Q: What surface of the target does this nanobody cover?

A: It covers a largely hydrophobic patch of strands and loops, with a few acidic side chains, on cysteine-rich DPF motif domain-containing protein 1 from Apocrita. The structures and binding effects here are a model's plausible guesses, computed rather than measured.

Q: The target sequence is: MTPRSGGTFACSFCSLKEHYDYKGTRPPFARQLVYLEECYVMKDPFSLPSRGEVLVLGGDCSTCGHAVCLGCSIFYTKRFCPKCASSNMHNLPNKLHGKISKLSTKQADF

The starting nanobody is: EVQLVESGGGLVQPGGSLRLSCAASGRTSNIEIMGWFRQAPGKGRELVASIKRIDDSTYYPDSVEGRFTISRDNAKRMVYLQMNSLRAEDTAVYYCAARVRLGPDYPLVYWGQGTQVTVSS

Backbone model:
Amino acid sequence: MTPRSGGTFACSFCSLKEHYDYKGTRPPFARQLVYLEECYVMKDPFSLPSRGEVLVLGGDCSTCGHAVCLGCSIFYTKRFCPKCASSNMHNLPNKLHGKISKLSTKQADF
Amino acid sequence: EVQLVESGGGLVQPGGSLRLSCAASGRTSNIEIMGWFRQAPGKGRELVASIKRIDDSTYYPDSVEGRFTISRDNAKRMVYLQMNSLRAEDTAVYYCAARVRLGPDYPLVYWGQGTQVTVSS
């Protein structure tokens, strides 16, 4: 049995679109890694053969379920897209409010 | 954001040479490494040359070592792949790629559109 976990990752909030090799918490090609959430993971194409390095593209928003890249999201115990982070601002630490505002401004430019 | 545009592909006879070019634009100061990949029909994409921005160190797999040379012109924001002693097995679409870092934990890879290289008599 071969788990067919690859596909195309497309951020719902920017133009990032990339092939991913695995979605989940425990990529089989990097067994030392255990993520706190399901992540879209790709093999680093520039990794030397002996290093087996990986790149995390993003995850799903914990509230709306849309795919969102690391650059468009906030992680605080869970991952939030810009819209859901803004809507949930009162439950998020004040230290994150500036970052959430920057994400919302970036989204408005679309 | 980084944009990459390849050129220089074409048809060449065995034993011949080609020079591929990759023009980079956008926020190129964030590029950590650039390289060339190729994809032959029915095969996966393979790295054939890379060059690090910081020290110009290079990498080549055994299949092209001694025949291919990657080089960089920072003033023109160009990366080149000189391909010599070409063989039929070098036939592929060649892609320029760059790994950039937008933040400490936020690396991305950008790809060019690809350029066809065909080695045939």

How do they meet?

A: Numbering runs sequentially along each chain, not by an antibody scheme. Target F46 sits among binder I33, F37, S50, A97 and R99, while target P45 meets binder F37, V109 and W111. Binder R99 forms a salt bridge with target D44, and binder W111 a hydrogen bond with target E18. In CDR3, Y106 lies against target L70 and G71, hydrogen bonding to the latter's backbone. Binder Y59, P107 and L108 touch target L48, L55 and L16, respectively.

Q: Does A97Y make the binder stick better?

A: No, predicted binding is far worse. This CDR3 alanine rests against target F46, and with tyrosine the model finds no reliable binding arrangement. The ring probably needs more room than the site offers.

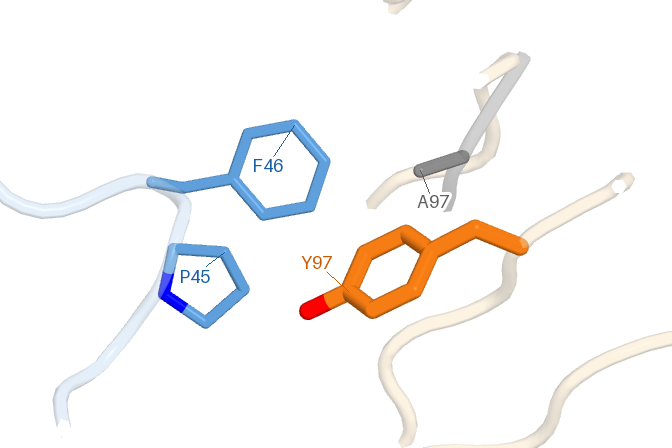
Binder A97Y is shown near target P45 and F46, with the old side chain gray, the new one orange and target residues blue. Here and below, any dashes link polar atoms that lie close in one sampled model; the discussion ignores those that don't recur across predictions.

Q: Would L108R be a step backward?

A: No, it is a large predicted step forward, and this variant becomes the parent sequence. Both side chains at this CDR3 position contact target L16, so the contacts don't explain the gain. Arginine's hydrocarbon stem may stand in for leucine while its tip adds a useful charge.

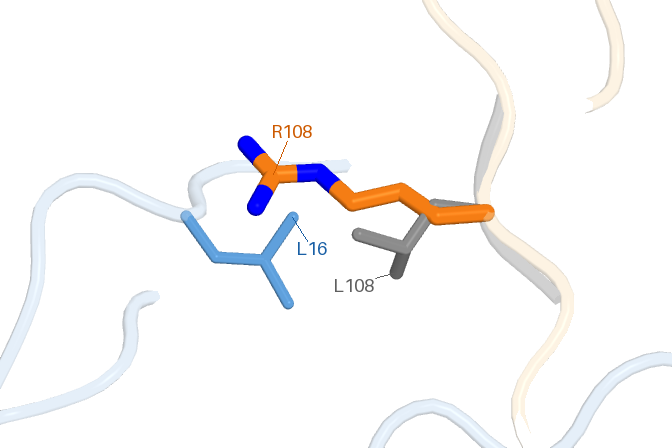
Binder L108R is shown beside target L16.

Q: Is the Y106F variant predicted to bind more strongly?

A: No, it is predicted to bind more weakly, so tyrosine stays. Phenylalanine keeps target L70 and G71 and adds L16 and C69, but touching more residues need not help. The hydroxyl seems to matter, although the starting hydrogen bond to target G71 is already absent in the parent sequence.

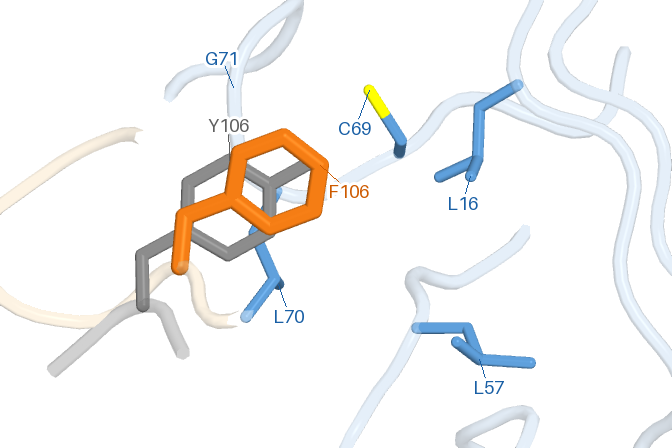
Binder Y106F is shown with target L16, L57, C69, L70 and G71.

Q: Is R108Y harmful or helpful?

A: Very harmful, according to the prediction, so arginine remains. Tyrosine lies against target L16 just as arginine does. Losing the positive charge or adding a rigid ring could be responsible, but the contacts don't settle it.

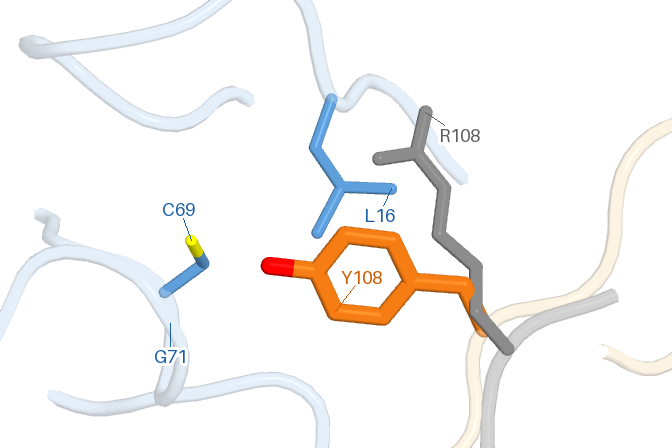
Binder R108Y is shown near target L16, C69 and G71.

Q: Does G35V tighten the binder's hold?

A: No, modelled binding is much worse. This CDR1 glycine only grazes target F46, and valine leaves the binder without a dependable placement. Having no side chain here probably leaves space for the target's ring.

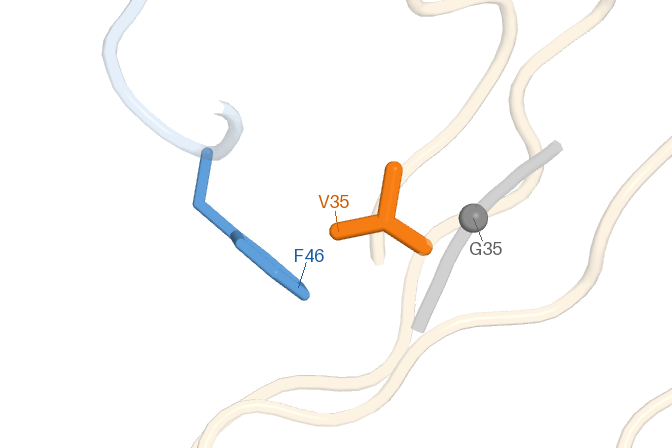
Binder G35V is shown beside target F46.

Q: Would Y106M set the binder back?

A: Yes, predicted binding worsens sharply. Methionine still reaches target L70 and G71, so the partners are unchanged. Since phenylalanine costs less, a flat aromatic ring probably suits this surface better than a flexible chain.

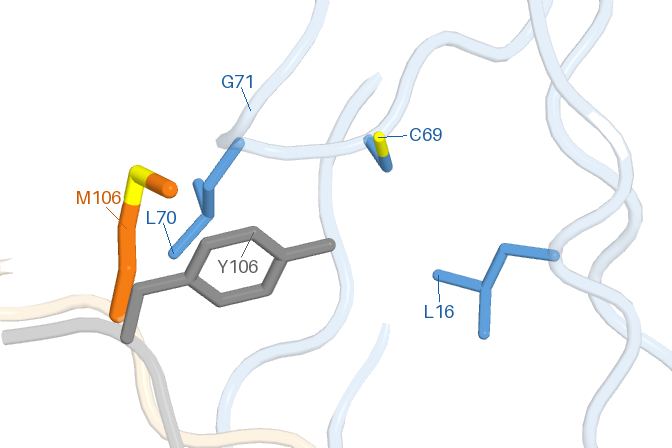
Binder Y106M is shown with target L16, C69, L70 and G71.

Q: Is the P107R variant expected to bind more strongly?

A: Yes, it is predicted to, and the parent sequence now carries both R107 and R108. Proline and arginine each contact target L55, with no new partner to explain the improvement. Added positive charge or a less constrained CDR3 backbone might contribute.

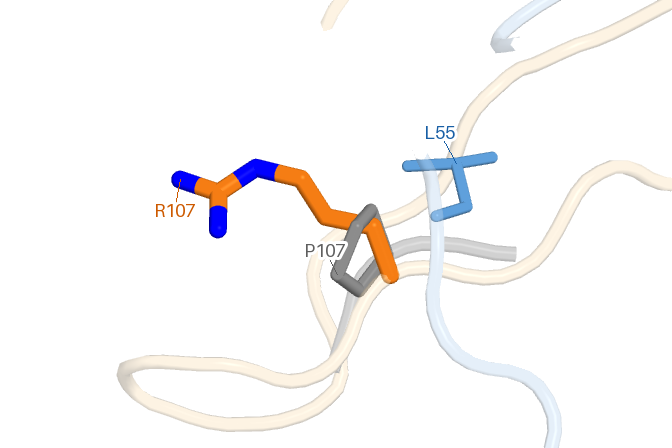
Binder P107R is shown beside target L55.

Q: Is the reversal R108L harmful or helpful?

A: Neither, in the model, so R108 is retained. Leucine keeps the contact with target L16, while binder V109 gains target F46 and binder W111 loses its hydrogen bond to target E18. Given the earlier large gain from L108R, arginine at 108 may matter less once there is another at 107.

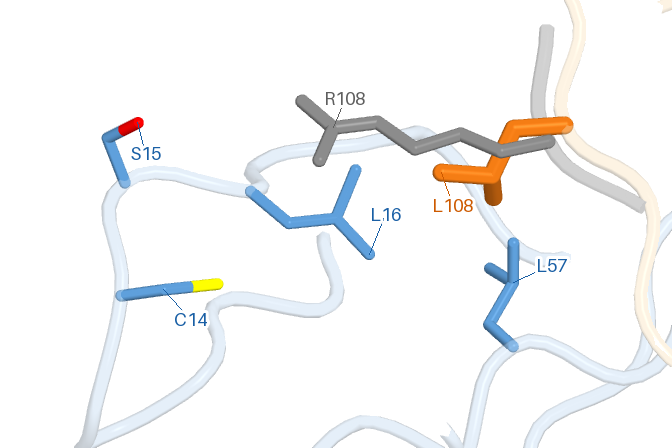
Binder R108L is shown with target C14, S15, L16 and L57.

Q: Does V109W make the binder stick better?

A: No, it makes computed binding far worse. This CDR3 valine sits against target P45, whereas the tryptophan variant has no convincing docked position. The double ring is probably too bulky here.

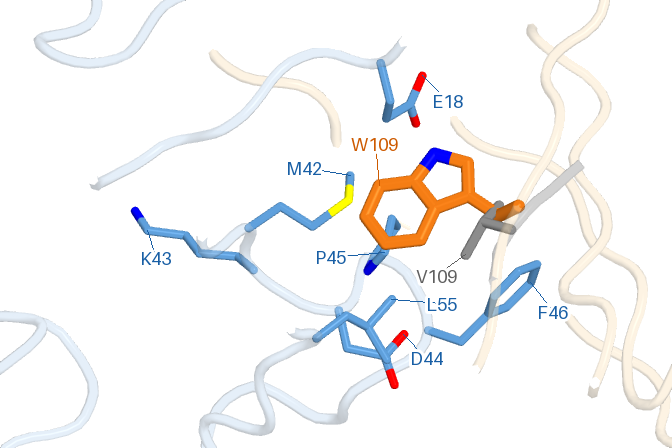
Binder V109W is shown among target residues including E18, D44, P45 and F46.

Q: Would D55N be a step backward?

A: No, the prediction is more like standing still, and the parent sequence stays. Neither side chain at this CDR2 position keeps in contact with the target, which may be why removing the charge matters little.

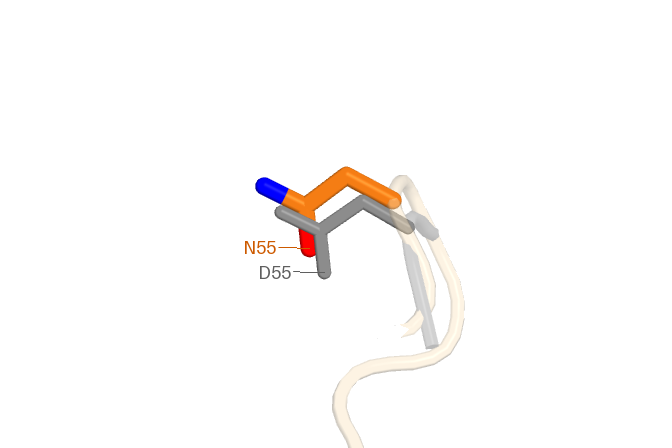
Binder D55N is shown with no target residue close enough to draw.

Q: Is the D56G variant predicted to bind more strongly?

A: No, predicted binding is comparable, and the substitution is not kept. This neighboring CDR2 aspartate has no lasting partner on the target, and glycine gains none.

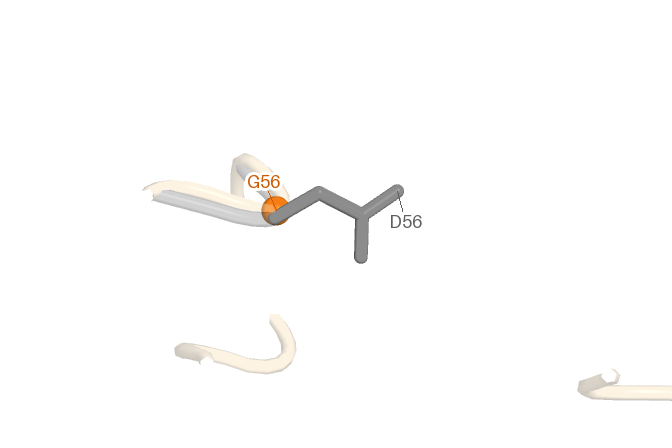
Binder D56G is shown with no target residue in drawing range.

Q: Is M34I harmful or helpful?

A: Neither, by the prediction, so methionine stays. Both side chains at this CDR1 position only brush target F46. Binder L47 gains a contact with that ring, without evident benefit.

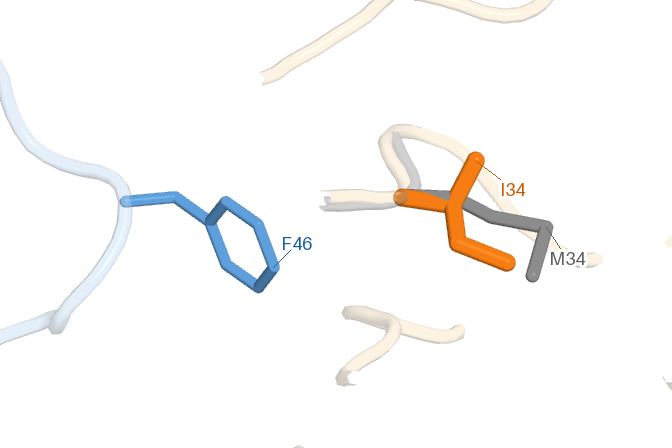
Binder M34I is shown near target F46.

Q: Does I54S improve the binder's grip?

A: No, expected binding stays roughly where it is, and isoleucine remains. Neither residue steadily touches the target, so making this CDR2 position small and polar seems to leave the interface alone.

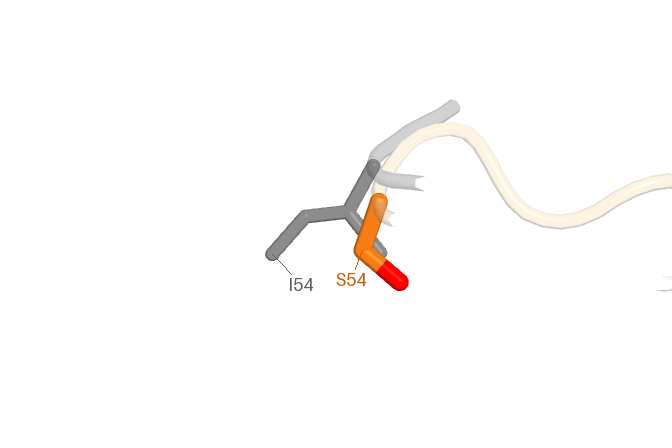
Binder I54S is shown with no target residue near enough to include.

Q: Would M34V lose ground?

A: No, it holds level in the model and is not carried forward. Valine, like methionine and isoleucine, has only marginal contact with target F46. These hydrophobic residues seem interchangeable here.

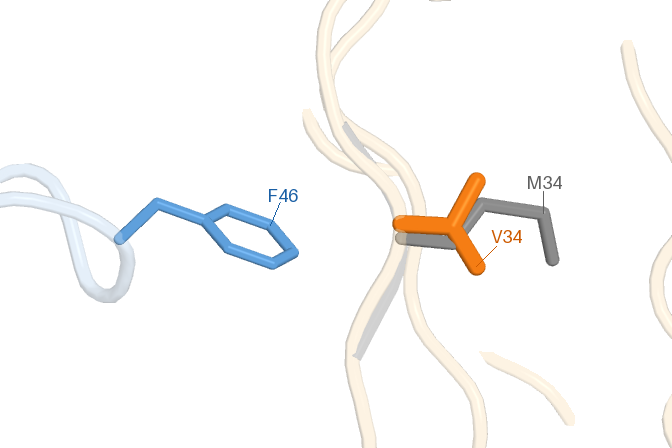
Binder M34V is shown near target F46.

Q: Is the I33V variant expected to bind more strongly?

A: No, its predicted binding is similar, so I33 stays. Valine is one carbon smaller but preserves this CDR1 position's hydrophobic contact with target F46, which is apparently enough.

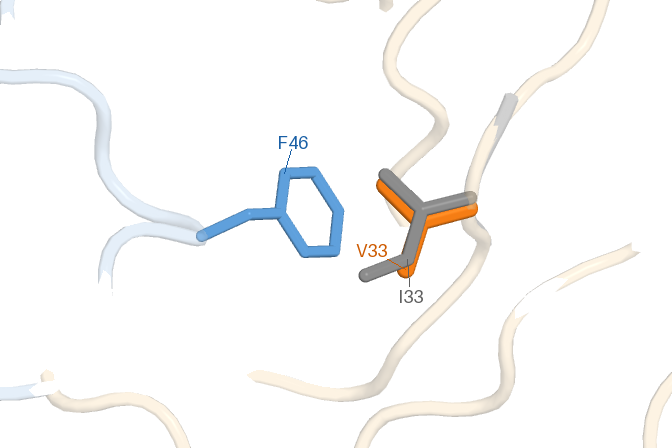
Binder I33V is shown beside target F46.

Q: Does A98V hurt or help?

A: Neither, as modelled, and alanine remains. Both residues at this CDR3 position just skim target F46. Unlike its neighbor A97, this side chain may point away from the ring.

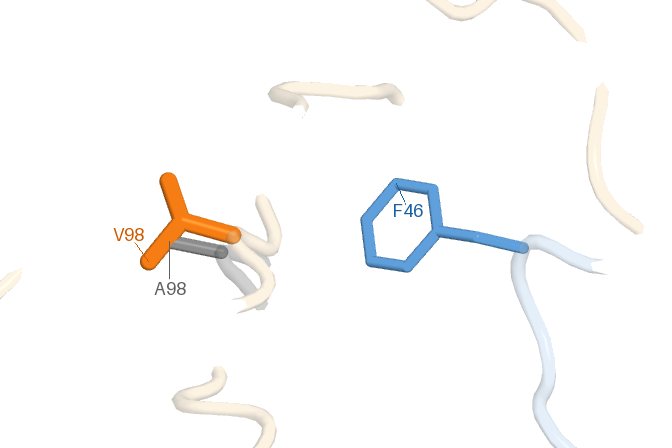
Binder A98V is shown near target F46.

Q: Does I33Y make the binder stick better?

A: No, predicted binding is about the same, and the parent sequence is unchanged. Tyrosine contacts target F46 as isoleucine does. Tolerance of both smaller and larger residues suggests that position 33 lies at an open edge of the pocket.

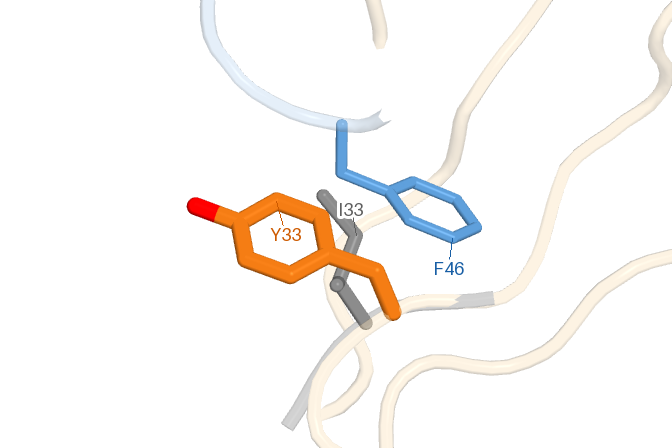
Binder I33Y is shown beside target F46.

Q: Would G35Y be a step backward?

A: Yes, a large one in the prediction. Glycine's light touch on target F46 gives way to a complex the model cannot place with confidence. As with valine, the added side chain probably takes space that the target needs.

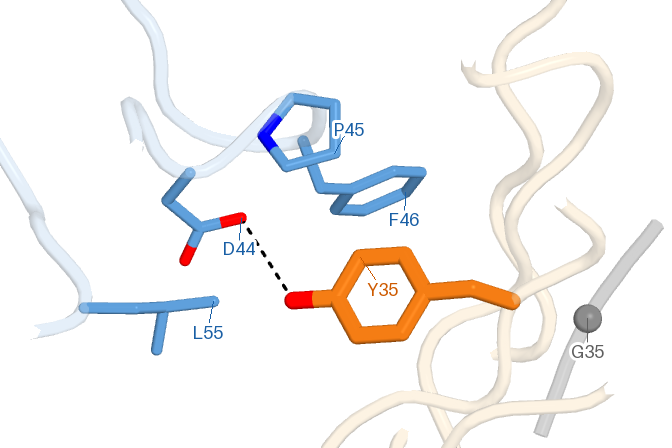
Binder G35Y is shown with target D44, P45, F46 and L55.

Q: Is the V109H variant predicted to bind more strongly?

A: No, predicted binding is weaker. Histidine keeps target P45, adds target M42, F46 and L55, and hydrogen bonds to target D44, while binder W111 loses its bond to target E18. R108L loses that bond without a net penalty, so the cost may instead come from burying a larger, polar side chain.

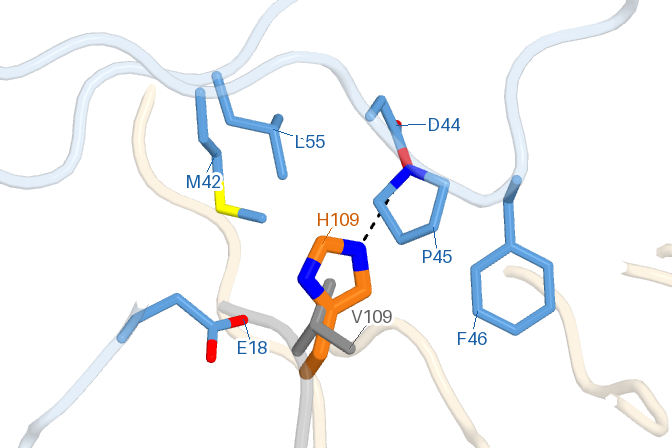
Binder V109H is shown with target E18, M42, D44, P45, F46 and L55.

Q: Which design comes out best overall?

A: The variant with P107R and L108R is predicted to bind far better than the start, with moderate confidence in its interface. Its sequence is: EVQLVESGGGLVQPGGSLRLSCAASGRTSNIEIMGWFRQAPGKGRELVASIKRIDDSTYYPDSVEGRFTISRDNAKRMVYLQMNSLRAEDTAVYYCAARVRLGPDYRRVYWGQGTQVTVSS

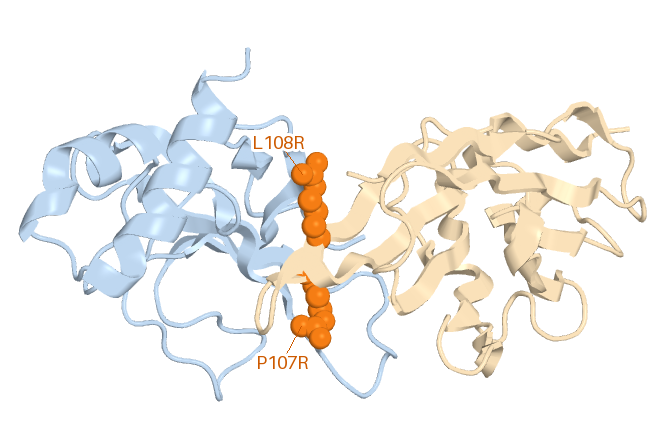
The final complex is shown with the target pale blue, the binder pale orange and the side chains from P107R and L108R as orange spheres.

Q: What does this target want from a binder?

A: The predictions favor a pocket around target P45 and F46, lined by binder I33, F37, S50, A97, R99, V109 and W111. The best design also pairs binder R99 with target D44 and binder W111 with target E18, though no substitution tests those two positions directly. On the binder, the preferred residues are glycine at 35, a small alanine at 97, a compact hydrophobic valine at 109 and tyrosine at 106, facing target L70 and G71. Arginine is favored at binder 107 and 108, beside target L55 and L16, although leucine does about as well at 108 once R107 is present.

The substitutions at binder 33, 34, 54, 55, 56 and 98 make little predicted difference. The predictions argue against tyrosine at 108, against giving up the hydroxyl or ring of Y106, and against adding bulk at 35, 97 or 109, where the target's loop appears to need the room.